Student: A histidine on a strand of the target, a DUF3168 domain-containing protein from unclassified Acidithiobacillales, sits amid this nanobody's CDR1 and CDR2 residues.

Target: MTLEEAIRGVLIASGAVGVRIEQRINPVGEAVDRELPAIVYERISGPHDYTSDGDAGHYVVRLQLTCLADNYDDAVGLALMVKTVLTSYVGQVENITIQHIAIDNELDLPIGRADNEQSMAFGRVLDIIVWHT

Starting nanobody: QVQLVETGGGLVQAGGSLRLSCATSGFTLSRSITGWYRQAPGKERELVASINIYGNTNYADSVKGRFTISRDNAKNTISLEMNSLKPDDTAVYYCNILDVDDPDSNNWGQGTQVTVSS

Backbone model:
């Protein structure tokens, strides 16, 4: 199981987030229904991100979670619930032990996303850092 | 500049107890994920216990109920109380510090040997 799948499972199983989005947490670019609210996730990397620590067997991973809704306040509210669920989470999901999750950055998606059918969707983007084994 | 020194290892009979201590300097422990790992001969290093910056703990299933991790930020120490020791707990135990404000950081001590005789 990947870390992304573990994070997805934590969010779906949470009462606060899971009630709002049900199963609507998917990788960026996956063709799924367009019902809102929803979360899109993507592993991001930079010159200092590591997915392996060699001998130690622990990892530091950056993920981007985009919280989407049909109005601004609902996107912000979903993002707040996601932050609360993830930053309080410590535990094991199958073979992955999550030691800590921090919020690295938070920002709005630009208004008017590319296309006329989707121009009014609102998004709040969370960049998170996950320490896990 | 930074130091981690483990102490408290040794030889103990099965069912006995040991307390490991990690003296640290050059770290802000209140902003660090701290923990104990162990490595037996021919095996990969494994997490034994950790504390995140909020004080939340993880334990390996094999040690739950027997081991207790603690951290004293004022004294710059990380401790592992080990009770009801088993021969399978025999390993080199390492202290580890991960600074959440520097995600590339990863700091290990030299290790201390724990040997549990049957």
């Amino acid at each position: 199981m990947t870390l992304e799948e573990a994070i997805r499972g934590v969010l779906i199983a949470s009462g606060a987030v899971g009630v709002r989005i049900e199963q609507r947490i998917n990788p960026v670019g996956e063709a799924v229904d367009r019902e809102l609210p929803a979360i899109v996730y993507e592993r991001i990397s930079g010159p200092h991100d590591y997915t392996s620590d060699g001998d130690a067997g622990h990892y530091v991973v950056r993920l981007q979670l985009t919280c989407l809704a049909d109005n601004y306040d609902d996107a912000v509210g979903l993002a707040l619930m996601v932050k609360t669920v993830l930053t309080s989470y410590v535990g094991q999901v199958e073979n992955i032990t999550i030691q800590h999750i921090a919020i690295d950055n938070e920002l709005d998606l630009p208004i008017g996303r590319a296309d006329n059918e989707q121009s009014m969707a609102f998004g709040r983007v969370l960049d998170i850092i996950v320490w896990h084994t | 500049q930074v130091q981690l020194v483990e102490t408290g290892g040794g030889l103990v009979q099965a069912g006995g107890s040991l307390r490991l201590s990690c003296a640290t300097s050059g770290f802000t422990l209140s902003r660090s994920i701290t923990g104990w790992y162990r490595q037996a001969p021919g095996k990969e290093r494994e997490l034994v216990a950790s504390i995140n910056i909020y004080g939340n703990t993880n334990y390996a299933d094999s040690v739950k109920g027997r081991f207790t991790i603690s951290r004293d930020n004022a004294k710059n120490t990380i401790s592992l109380e080990m009770n009801s020791l088993k021969p399978d707990d025999t390993a080199v135990y390492y202290c580890n510090i991960l600074d959440v404000d520097d995600p590339d950081s990863n700091n290990w001590g030299q290790g201390t040997q724990v040997t549990v005789s049957s």

Tutor: That is the target's His100, numbering each chain sequentially rather than by an antibody scheme. All structures and binding effects here are predictions and may be mistaken. Each trial edits the binder's best design so far, the reference.

Student: Binder Tyr54, in CDR2, rests against that histidine. How would binding shift with tyrosine 54 to glutamate?

Tutor: It would likely weaken. No reliable pose emerges, perhaps because a carboxylate cannot replace the ring's packing.

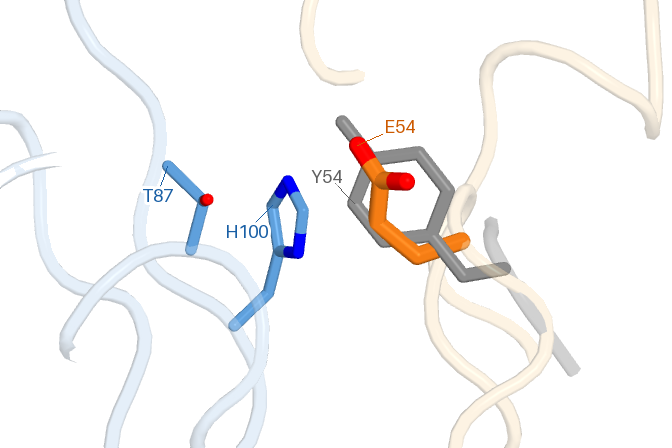
Tyrosine 54 to glutamate near target Thr87 and His100, with the old side chain gray, the new orange and target residues blue. Here and below, any dashes link polar atoms that lie close in one sampled model; some don't hold up in repeat predictions, and the text doesn't count them.

Student: Neighbouring Ile53 also contacts target His100. Does isoleucine 53 to aspartate bind more tightly than the reference?

Tutor: No, less tightly by prediction, and the pose is uncertain. Aspartate may be costly to strip of water here.

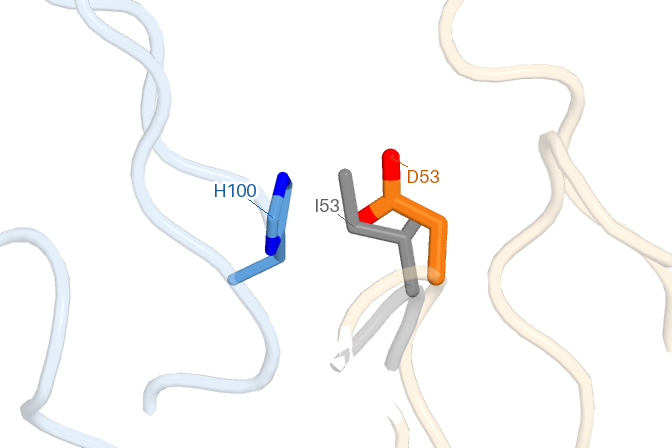
Isoleucine 53 to aspartate beside target His100.

Student: What verdict would you give asparagine 58 to leucine with proline 103 to isoleucine? In CDR2, Asn58 touches target Thr97 and hydrogen-bonds to Ile98's backbone; in CDR3, Pro103 meets target Trp131.

Tutor: Favourable; predicted binding rises, and both enter the reference. Leu58 covers target Val90, Gly91, Thr97 and Gln99, while Ile103 reaches target Val60 and Ile129. Added nonpolar packing plausibly outweighs the lost hydrogen bond and binder Leu47's lost contact, though neither edit can be credited alone.

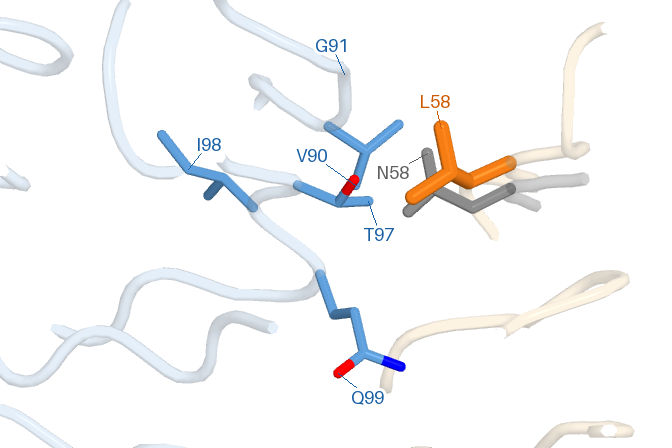
Asparagine 58 to leucine with target Val90, Gly91, Thr97, Ile98 and Gln99.

Student: Would isoleucine 53 to serine, again at that contact with target His100, mature affinity?

Tutor: Yes, predicted affinity improves, and Ser53 is kept. It only grazes the histidine, but binder Tyr54 gains a hydrogen bond to target Ile101's backbone, and binder Ile103 reaches target Trp131. The smaller residue may let the loop settle.

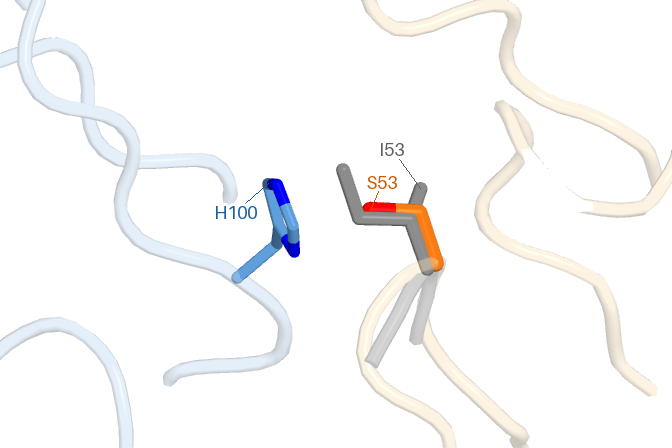
Isoleucine 53 to serine beside target His100.

Student: Ser50, in CDR2, just brushes target Gln99. Does serine 50 to glutamine improve complementarity?

Tutor: No, modelled binding worsens. Glutamine hydrogen-bonds to Gln99's side chain and backbone, but binder Tyr37 and Asn106 lose their bonds to target His58, and binder Leu58 leaves target Thr97. Its length seemingly displaces other contacts.

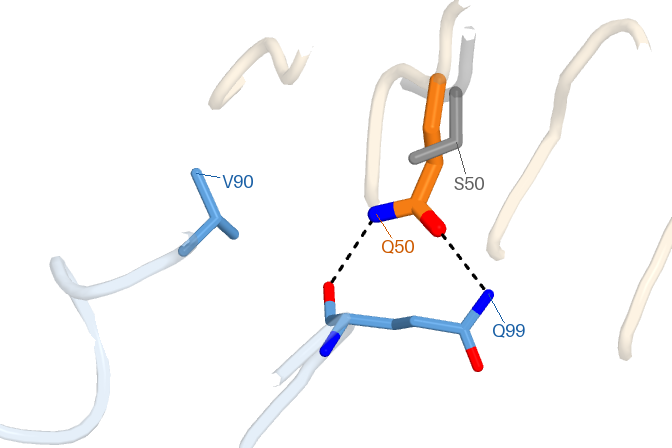
Serine 50 to glutamine near target Val90 and Gln99.

Student: How does serine 50 to phenylalanine with serine 53 to aspartate fare? These serines lightly touch target Gln99 and His100, respectively.

Tutor: It is predicted to fare worse. Phe50 lies against target Val90, Thr97 and Gln99, and Asp53 against His100, but binder Tyr37 and Leu58 lose contacts. Either edit could be crowding the interface.

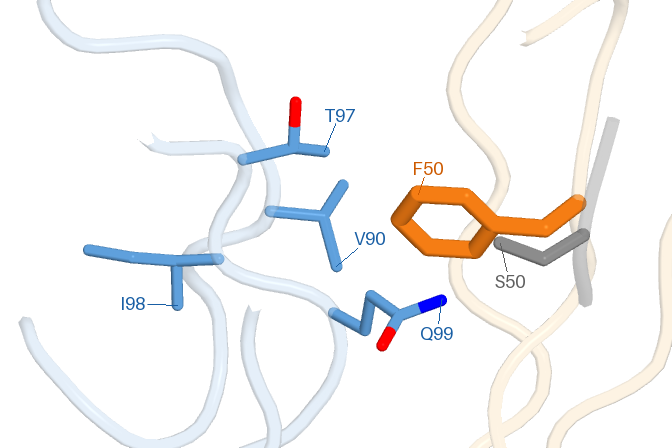
Serine 50 to phenylalanine with target Val90, Thr97, Ile98 and Gln99.

Student: How would binding shift with serine 53 to asparagine alone, where the serine skims target His100?

Tutor: It would probably weaken sharply. Asparagine presses on the histidine, and binder Tyr54 loses its bond to target Ile101. Asparagine is neutral, so size may matter at 53 apart from charge.

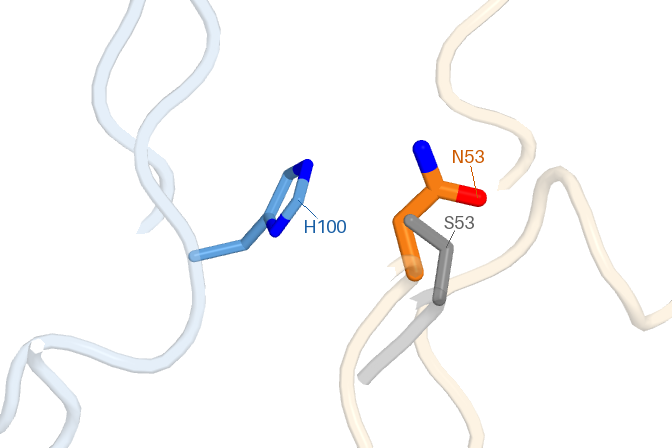
Serine 53 to asparagine beside target His100.

Student: Besides making that bond, Tyr54 now lies against target Thr87 and His100. Does tyrosine 54 to tryptophan bind more tightly?

Tutor: No, the prediction is looser binding. Tryptophan keeps both packing contacts but misses the backbone bond, suggesting that tyrosine's hydroxyl matters.

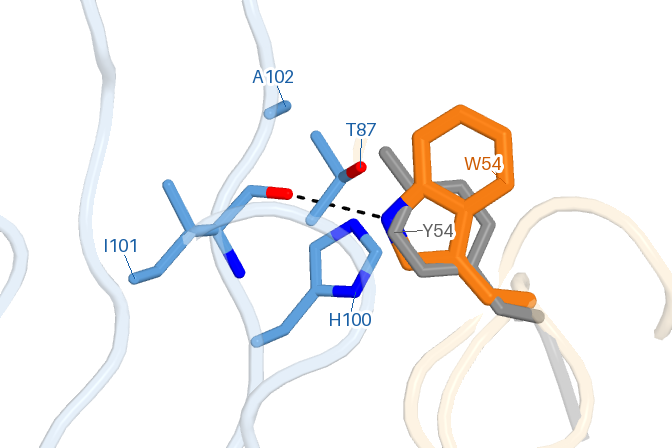
Tyrosine 54 to tryptophan with target Thr87, His100, Ile101 and Ala102.

Student: What is your verdict on tyrosine 54 to lysine with isoleucine 103 to tryptophan? Tyr54 has those same contacts, and Ile103 touches target His48, Val60 and Trp131.

Tutor: Very unfavourable; expected binding plunges, with no dependable pose. Losing the ring at 54 or adding bulk at 103 could each be responsible.

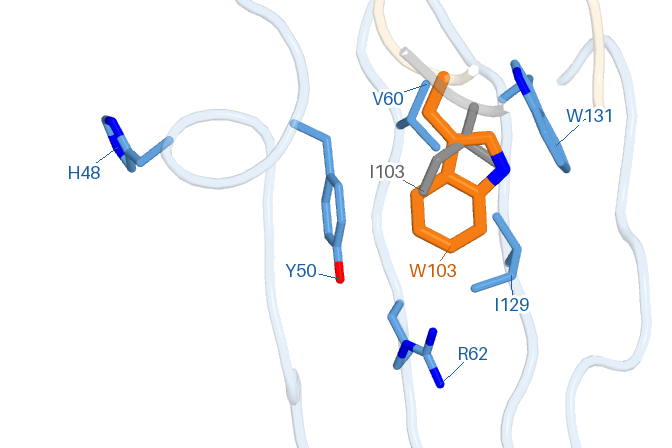
Isoleucine 103 to tryptophan among target His48, Tyr50, Val60, Arg62, Ile129 and Trp131.

Student: Ile33, in CDR1, bridges target His100 and Trp131. Would isoleucine 33 to proline mature affinity?

Tutor: No, it greatly erodes predicted affinity. Proline keeps both contacts and adds target Gln99, yet binder Asn52 and Tyr54 lose their bonds to the backbone of target Gln99 and Ile101. Its rigid ring may misalign neighbouring CDR2, despite gains elsewhere.

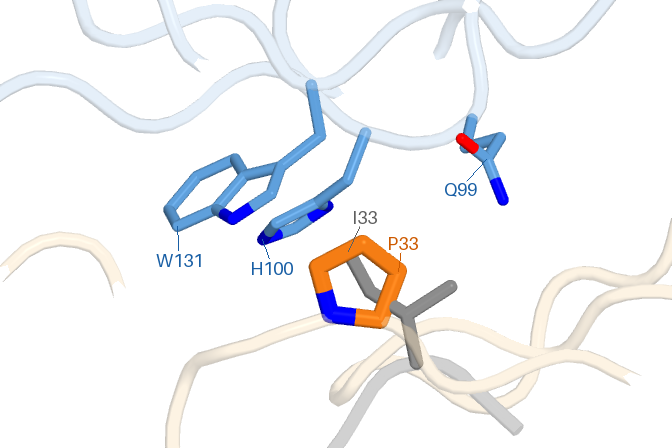
Isoleucine 33 to proline with target Gln99, His100 and Trp131.

Student: In CDR3, Asn96 scarcely reaches target His58, while Val100 sits against target His100 and Trp131. Does asparagine 96 to aspartate with valine 100 to serine improve complementarity?

Tutor: No, computed binding is far worse, and the pose is unreliable. The new charge or the lost nonpolar cover could explain it; the pair cannot tell us which.

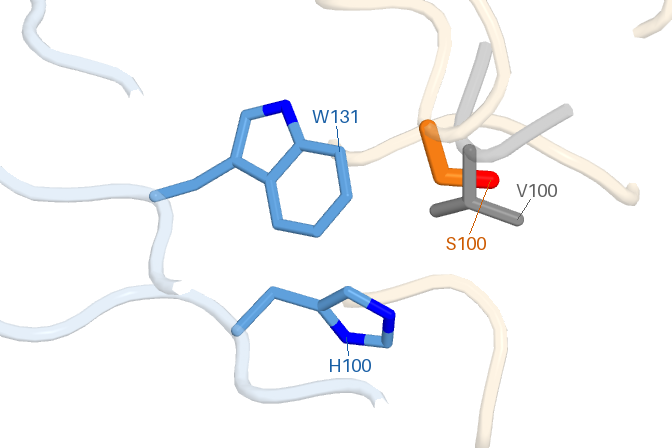
Valine 100 to serine near target His100 and Trp131.

Student: How does isoleucine 33 to tyrosine fare, where isoleucine meets those same two target rings?

Tutor: Much worse in the prediction, with no convincing placement. Tyrosine is probably too large for a space that isoleucine fits.

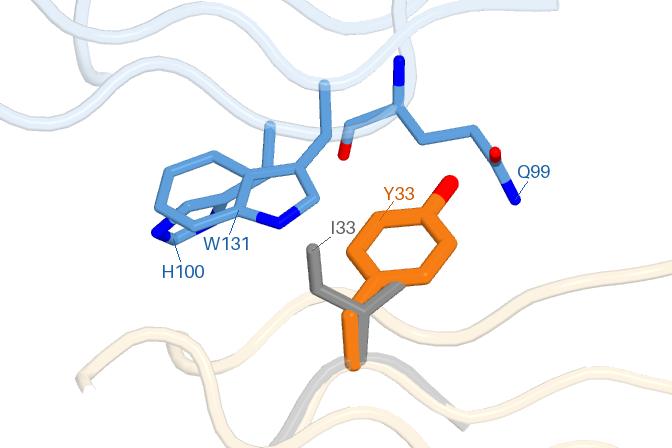
Isoleucine 33 to tyrosine, laid onto the reference's pose, with target Gln99, His100 and Trp131.

Student: Leu98, in CDR3, leans on target His58. How would binding shift with leucine 98 to arginine?

Tutor: It would probably strengthen, so Arg98 joins the reference. Arginine retains that contact and hydrogen-bonds to target Gln99. Its long stem apparently supplies packing while its tip reaches a polar partner.

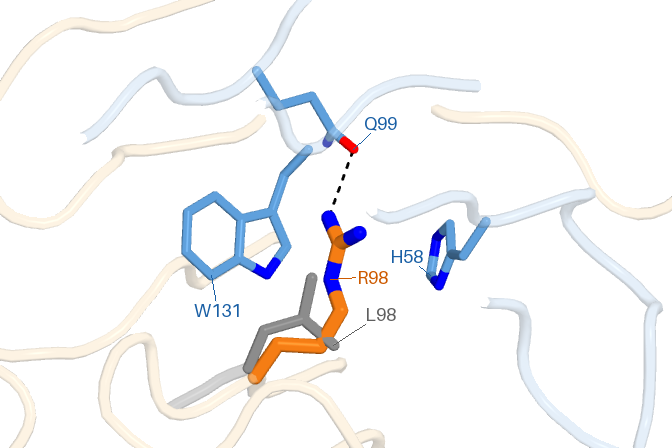
Leucine 98 to arginine with target His58, Gln99 and Trp131.

Student: Does serine 50 to threonine, at that faint contact with target Gln99, bind more tightly?

Tutor: No, about as tightly by prediction, so serine stays. Threonine also hardly touches Gln99; an extra methyl seems tolerated but unhelpful.

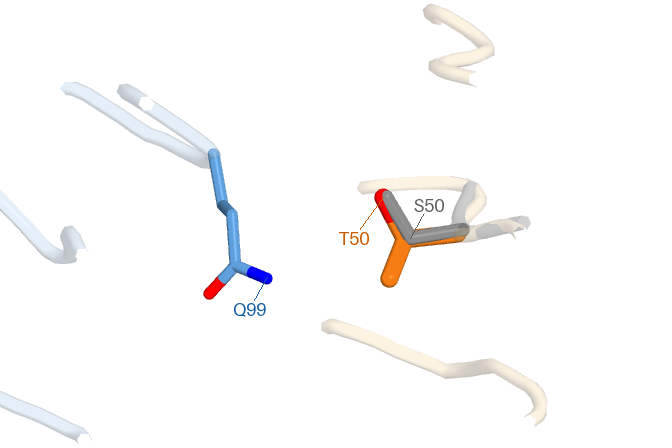
Serine 50 to threonine beside target Gln99.

Student: And your verdict on arginine 98 to histidine, where arginine touches target His58 and bonds to Gln99?

Tutor: Strongly unfavourable; predicted binding drops. Histidine hydrogen-bonds to target His58 and packs against it and Trp131, but the Gln99 bond disappears, and binder Tyr37 leaves target Ala56. The shorter ring presumably cannot match arginine's reach.

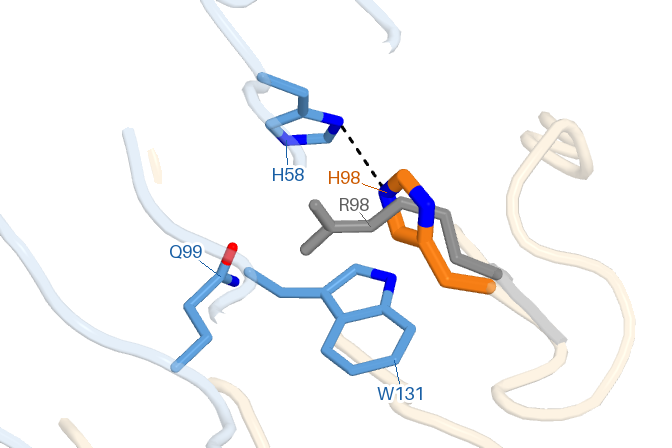
Arginine 98 to histidine with target His58, Gln99 and Trp131.

Student: Which design comes out best overall?

Tutor: The one carrying Ser53, Leu58, Arg98 and Ile103. It is predicted to bind far better than the start, with a confidently modelled interface.

Final nanobody: QVQLVETGGGLVQAGGSLRLSCATSGFTLSRSITGWYRQAPGKERELVASINSYGNTLYADSVKGRFTISRDNAKNTISLEMNSLKPDDTAVYYCNIRDVDDIDSNNWGQGTQVTVSS

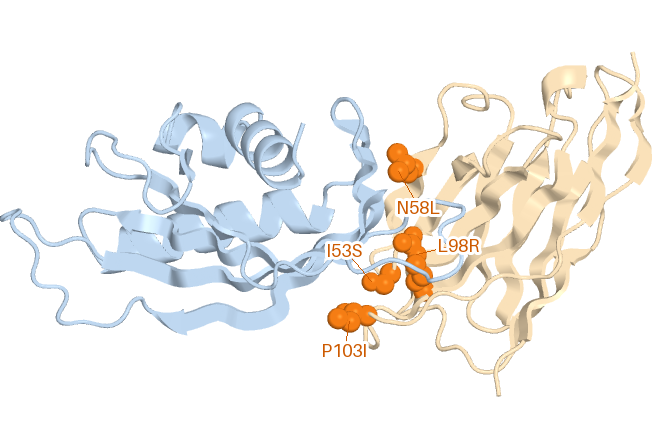
The final complex, target pale blue and binder pale orange, with side chains that differ from the start as orange spheres.

Student: What does this target want from a binder?

Tutor: The predictions favor compact nonpolar side chains, binder Ile33 and Val100, against target His100 and Trp131. Binder Asn52, Tyr54 and Arg98 supply hydrogen bonds along the target strand from Gln99 to Ile101, with Tyr54 also packing on Thr87. Leu58 and Ile103, supported only as a pair, cover the patches around target Val90 and Val60.

Around the target's loop, binder Tyr37 and Asn106 bond to His58, binder Trp108 bonds to Asp53, and binder Arg45 forms a salt bridge with Asp55, though no trial edits these.

The predictions also favor small residues at binder positions 50 and 53. They argue against proline or tyrosine at 33, histidine at 98, replacing Tyr54, and gaining a local contact at the cost of established hydrogen bonds.